Client: My target is the ribosomal silencing factor RsfS, from the Bacteroidota/Chlorobiota group. The site mixes aromatic and aliphatic side chains with acidic ones, so how does a binder cover the oily surface while accommodating the charges?

The target is: MTSRTLAKKAAEFALSKKASDVLLMDLRKLSAPADFFVLCSADSDTHVRAIADAVRHGTDEIGVRLWQSEGFTGMTWIILDYVDVVVHVFKKDVRSFYNLERLWGDAVLTHVADTPPEPKAAAETIRKRPRKTAARTTKKSRTPK

The starting minibinder, 89 residues long, is: MIEEIKELIELLGKAPSKDDAKILIKLALKLIYKLMKEAKEEEDEEEKKKLKKLAAEFPEQIPKLAREHGFSEEEIAKLMSMLDEFKSQ

Co-folded model of the target and the binder:
């Protein structure tokens, strides 16, 4: 599994527990500790833990081994380190304090949010129809059942 | 790379808790390991020496800051051993 695919799946697992401000940072062209960071925000310490648990469980189900983790005692910032991908689950104020987005400000950013766009004109006529999240490789035209 | 390592070490000095400090140490060590790999692959002997020197000097700063956050020498040694674990990856 590529580091990009893992980062996208980790973001989806975080969203399943209602993480907010989910951000993929593509760091592959930068001097960084991993190929990708996945950043997400939580409202409380127990919410931080729930998001982290969901990511760990989801990655385990798809056969991706966690290399190390940290932050489960304090539950204000947890990392799940998969070597080429590091998932950061933050309480909101802690995320603002460290501002990792600024440290690697040239990263290619993908916001994995469900905030509806309010297009001015060319919100990319993705058609409103949702989606296509899997537009990439799946042969939609042959969806079984 | 050198600037990002310096920034992580600066954040480590400002970290408000031992838990945050531990995360910052781990992130810094991952990036220092990448600097060590870059130094190994460098073909210009003068640049290689410079990179090796920086890769040795940055980890020397971490134990002092860790002690300031209340890490024991045993905890510090365990954290710093991550560089050896990276090499076995």
């Amino acid at each position: 599994m590529t580091s990009r695919t893992l980062a996208k799946k980790a973001a989806e697992f975080a969203l399943s527990k209602k993480a907010s401000d989910v951000l993929l940072m593509d760091l592959r062209k930068l001097s960084a500790p991993a190929d990708f960071f996945v950043l997400c925000s939580a409202d409380s310490d127990t919410h931080v833990r729930a998001i982290a648990d969901a990511v760990r469980h989801g990655t385990d189900e798809i056969g991706v081994r966690l290399w190390q983790s940290e932050g489960f005692t304090g539950m204000t910032w947890i990392i799940l380190d998969y070597v080429d991908v590091v998932v950061h689950v933050f309480k909101k104020d802690v995320r603002s304090f460290y501002n990792l987005e600024r440290l690697w400000g040239d990263a290619v950013l993908t916001h994995v949010a469900d905030t509806p766009p309010e297009p001015k004109a060319a919100a990319e006529t993705i058609r409103k129809r949702p989606r296509k999240t899997a537009a990439r490789t799946t042969k939609k035209s042959r969806t079984p059942k | 790379m050198i600037e990002e390592i310096k920034e992580l070490i600066e954040l480590l000095g400002k970290a408000p808790s031992k838990d945050d400090a531990k995360i910052l140490i781990k992130l810094a060590l991952k990036l220092i390991y990448k600097l060590m790999k870059e130094a190994k692959e460098e073909e210009d002997e003068e640049e290689k020496k410079k990179l090796k020197k920086l890769a040795a000097e940055f980890p020397e700063q971490i134990p002092k800051l860790a002690r300031e956050h209340g890490f024991s020498e045993e905890e510090i040694a365990k954290l710093m051993s991550m560089l050896d674990e990276f090499k076995s990856q």

Consultant: The binder lays its second helix across the target's Trp77, Ile79 and Tyr98, with lysines facing the target's Glu70 and Asp81. Its first and fourth helices add further contacts. Every structure and effect here is computed rather than measured, by comparing predicted interfaces. Each trial alters the template, meaning the best design so far, and is judged against it.

Client: What does L24I do?

Consultant: Predicted affinity is essentially unchanged, and the template stays. In the binder's second helix, leucine and isoleucine both rest against the target's Trp77 and Tyr98, suggesting that either branched shape suits these rings.

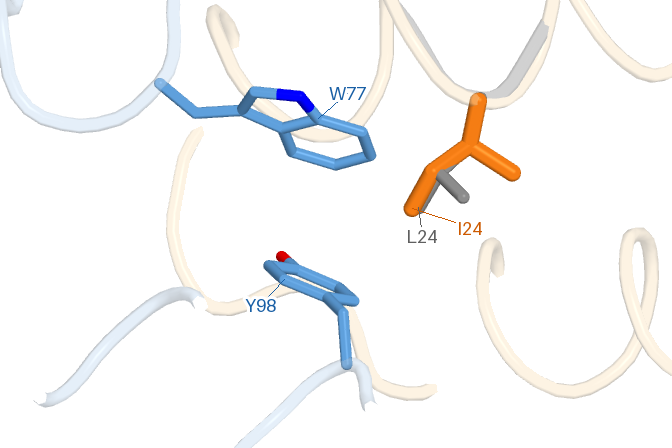
L24I beside target Trp77 and Tyr98, with the old side chain gray, the new one orange and target residues blue. Here and below, any dashes link polar atoms that lie close in one sampled model; a bond that most other predictions lack is treated as absent in the text.

Client: And the same swap in the first helix, L11I?

Consultant: The predicted effect is neutral, so leucine remains. Both side chains offer a similar hydrocarbon surface to the target's Tyr98.

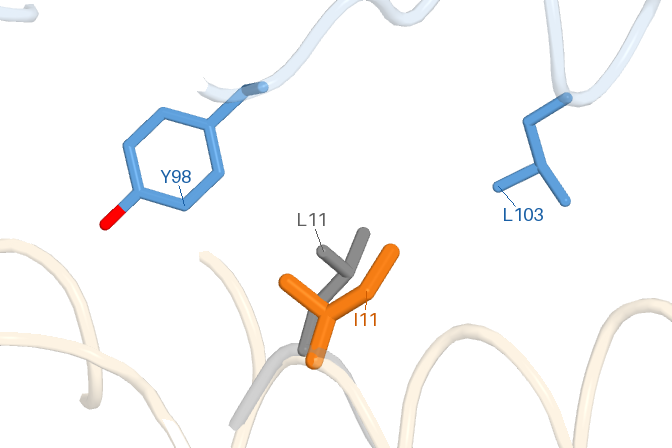
L11I with target Tyr98 and Leu103.

Client: What about L24S, L27F and M82V together?

Consultant: Predicted affinity falls sharply, and the set is dropped. The small serine hardly reaches the target's Trp77 and Tyr98. Phenylalanine adds contact with target Ile79 and Val86, but in the binder's fourth helix both Val82 and Phe86 lose hold of target Trp67. Reduced aromatic coverage is a plausible cause, though no single change can be blamed.

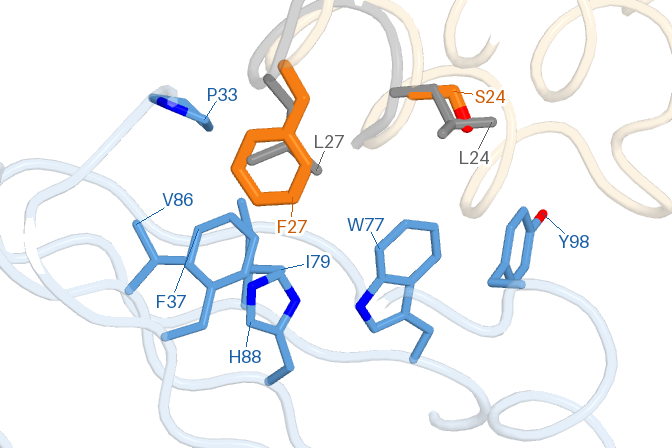
L27F and L24S amid target residues including Trp77, Ile79, His88 and Tyr98.

Client: How do M1H, I23L and K26H fare?

Consultant: That design is inferior by the score and is set aside. Binder His26 trades a salt bridge with target Glu70 for a hydrogen bond to target Asp81 and broader contact. Binder Leu23 keeps the isoleucine's partners, while the terminal histidine only grazes target Ser31, where methionine sits closely. Their separate contributions are unresolved.

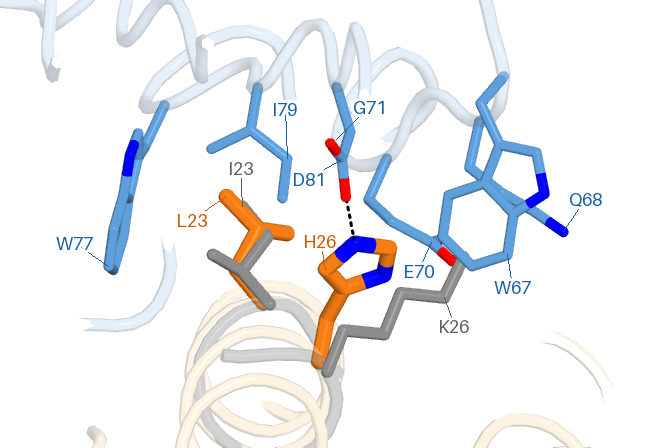
K26H and I23L near target Gln68, Glu70, Trp77, Ile79 and Asp81.

Client: What happens with P63K, in the third helix?

Consultant: It is predicted to strengthen binding, and it enters the template. Neither residue touches the target consistently, but binder Leu27 gains contact with target Pro33. Proline disrupts helical hydrogen bonding, so replacing it may help the fold present its binding face, although that is an inference.

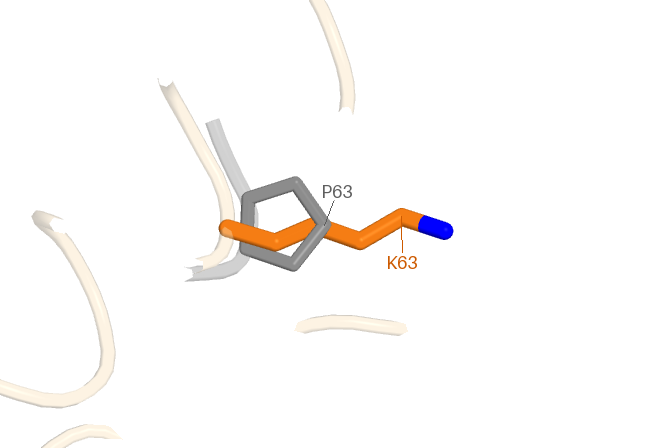
P63K, with no target residue close enough to draw.

Client: And K34Y?

Consultant: The predicted effect is negative, so lysine stays. Tyrosine leans on target Pro33 but gives up the lysine's hydrogen bond to the backbone of target Ala32. Along this loop, the polar link seems worth more than the ring.

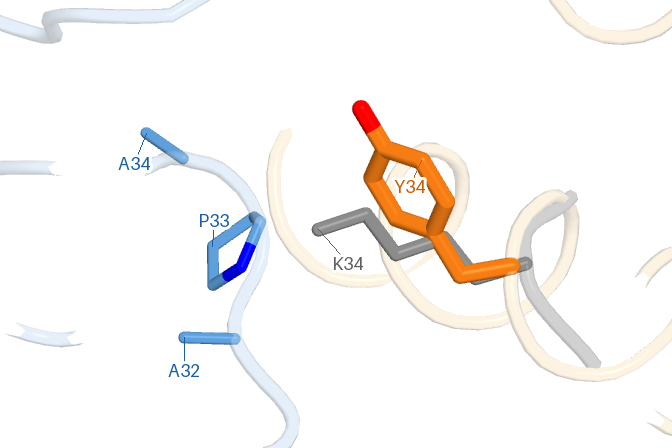
K34Y beside target Ala32, Pro33 and Ala34.

Client: What comes of D19E, D20E and I23K?

Consultant: They are predicted to weaken binding greatly, and none is kept. The longer acids retain hydrogen bonds to target Gly74 and Tyr98 and add others to target Thr73 and Thr76. Binder Lys23 bonds to the backbone of target Trp77, but brings a charge where isoleucine covers that ring and target Ile79. Burying the charge may be costly, though this trial does not isolate it.

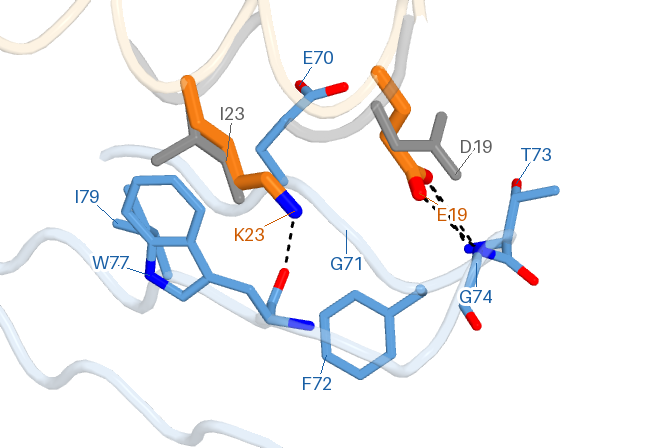
D19E and I23K with target Glu70, Thr73, Gly74, Trp77 and Ile79.

Client: How does L24M compare?

Consultant: Predicted affinity falls, and leucine is retained. Methionine still meets target Trp77 and Tyr98, but binder Leu11 loses its contact with that tyrosine. Since isoleucine is tolerated, the position may prefer a compact, branched side chain to a long, flexible one.

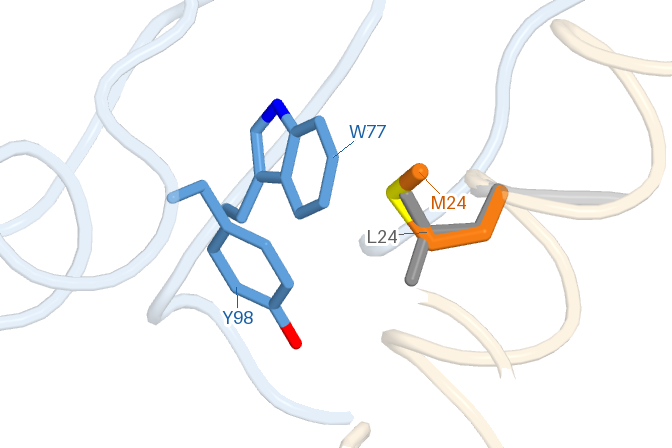
L24M against target Trp77 and Tyr98.

Client: What about E4R, D20S and K30G?

Consultant: The combination is far inferior by the score and is discarded. Binder Arg4 gains a salt bridge with target Asp106. However, serine lacks the aspartate's hydrogen bond to target Tyr98, and glycine forfeits the lysine's backbone bonds and its salt bridge with target Asp81. Those losses probably outweigh the gain, and glycine may also loosen the helix.

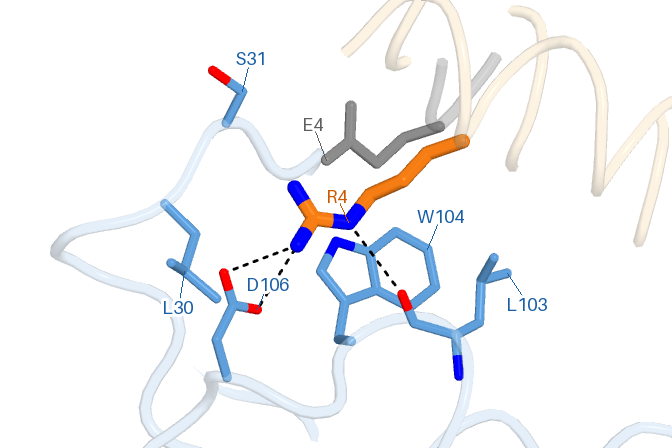
E4R near target Leu103, Trp104 and Asp106.

Client: And D20Y alone?

Consultant: Its predicted effect is negative, so aspartate stays. Tyrosine reaches target Val94 and bonds to target Thr76, but the hydrogen bond to target Tyr98 disappears, as does the salt bridge from binder Lys22 to target Glu70. The extra bulk apparently fails to repay those polar links.

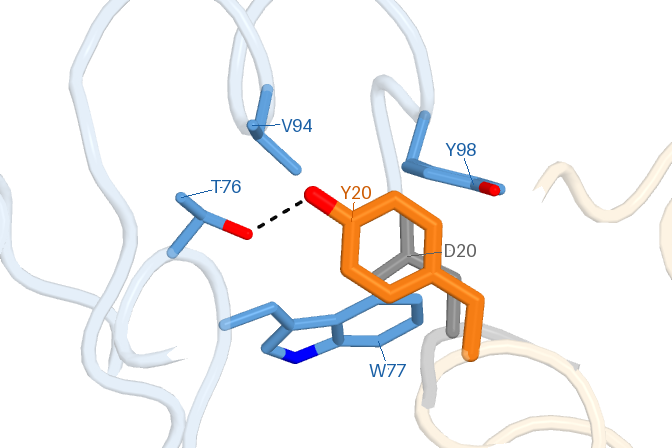
D20Y among target Thr76, Trp77, Val94 and Tyr98.

Client: What does K30L do?

Consultant: It is predicted to weaken binding and is not adopted. Leucine still touches target Pro33, but cannot reproduce the lysine's salt bridge with target Asp81 or its hydrogen bonds to the backbone of target Pro33 and Val83. This points to the charged tip as the useful part.

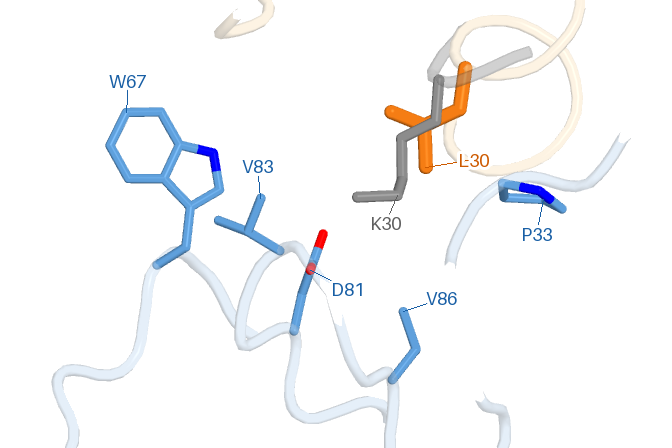
K30L with target Pro33, Asp81 and Val83.

Client: And E7A, in the first helix?

Consultant: The two designs are about level by the score, so glutamate remains. Alanine preserves the contact with target Leu103, which suggests that the acid group contributes little.

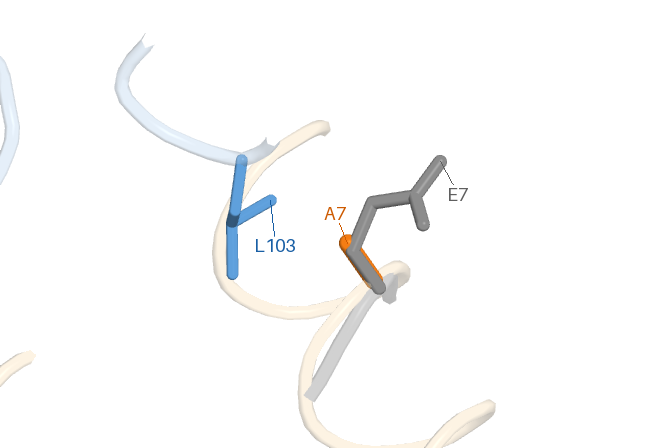
E7A beside target Leu103.

Client: How does L27R fare?

Consultant: Predicted affinity falls steeply, and the template keeps leucine, which nestles among target Pro33, Trp77 and His88. Arginine leaves those partners to lie against target Ile79 and pair with target Asp81. The new salt bridge seems poor compensation for vacating a largely nonpolar patch.

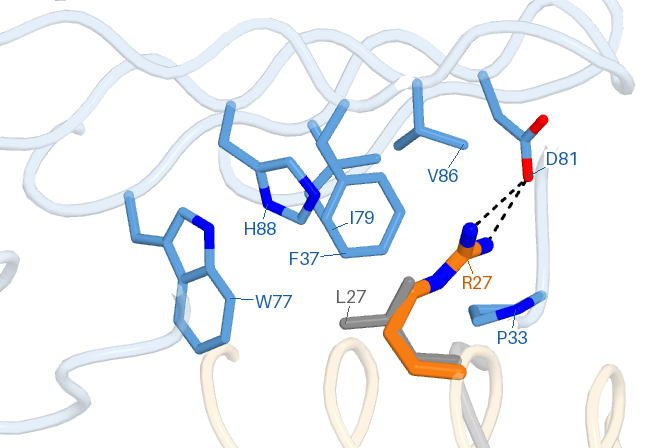
L27R amid target Pro33, Trp77, Ile79, Asp81 and His88.

Client: What about P16Q, K26I and K53Q?

Consultant: Predicted affinity rises, and all three join the template. In a binder loop where proline makes only glancing contact, Gln16 lies against target Phe97 and bonds through its own backbone to target Tyr98. Binder Ile26 gives up the lysine's hydrogen bonds and its salt bridge with target Glu70, but reaches target Ile79. Binder position 53 has no stable contact either way. Elsewhere, binder Leu11 and Leu27 part from target Tyr98 and Trp77, respectively. The new contacts could explain the gain, but the credit cannot be divided.

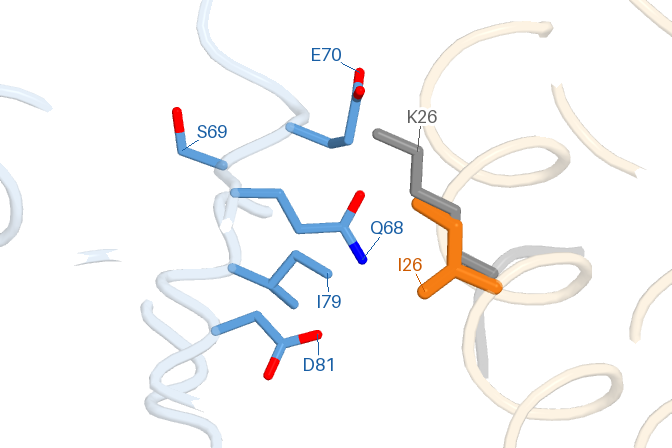
K26I near target Gln68, Glu70 and Ile79.

Client: What does G13A do?

Consultant: The predicted effect is negligible, so glycine stays. Alanine generally suits a helix better, but neither residue engages the target from this spot in the first helix.

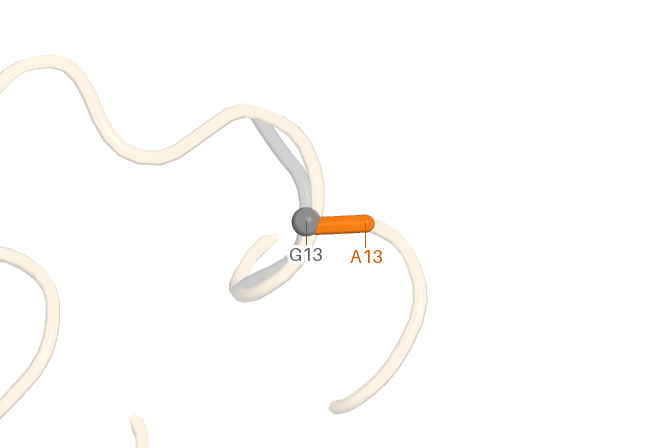
G13A, with no target residue near enough to show.

Client: And K64R?

Consultant: Predicted affinity holds about steady, and the change is left out. This third-helix position keeps its positive charge and still has no lasting target contact. Binder Lys30 loses its hydrogen bond to the backbone of target Val83, without evident cost.

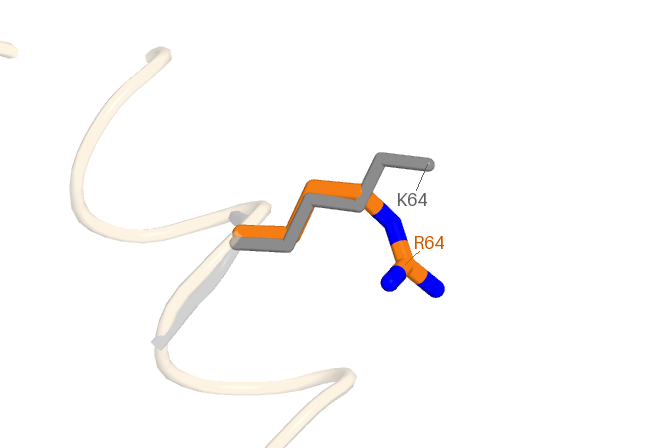
K64R, with no target residue within drawing distance.

Client: Which design is best overall?

Consultant: It carries P16Q, K26I, K53Q and P63K. It is far superior to the start by the score, and its interface is predicted with confidence.

Its sequence is: MIEEIKELIELLGKAQSKDDAKILIILALKLIYKLMKEAKEEEDEEEKKKLKQLAAEFPEQIKKLAREHGFSEEEIAKLMSMLDEFKSQ

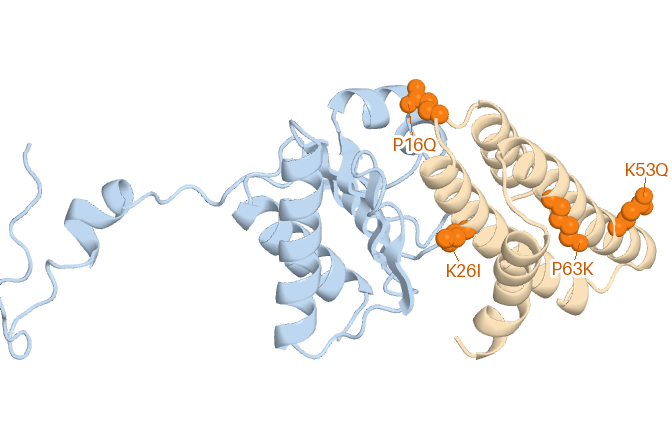
The final complex, with the target pale blue, the binder pale orange and side chains that differ from the start as orange spheres.

Client: So what does this target want from a binder?

Consultant: The predictions favor a helix with branched hydrophobic side chains at binder positions 23, 24, 26 and 27, covering target Trp77, Ile79, Tyr98 and Pro33. Single changes support this at 24 and 27, whereas the evidence at 23 and 26 comes from combinations.

Around that core, they favor well-placed polar groups: binder Asp20 for target Tyr98, binder Lys30 for target Asp81, and binder Lys34 for the backbone of target Ala32. At the edges of the modelled interface, binder Gln16 meets target Phe97, binder Leu8 meets target Trp104, and binder Met82 and Phe86 cover target Trp67, though none is tested alone.

The predictions argue against charge in the core, methionine at binder position 24, proline at 63, and trading the polar anchors at 20, 30 and 34 for oily or aromatic bulk.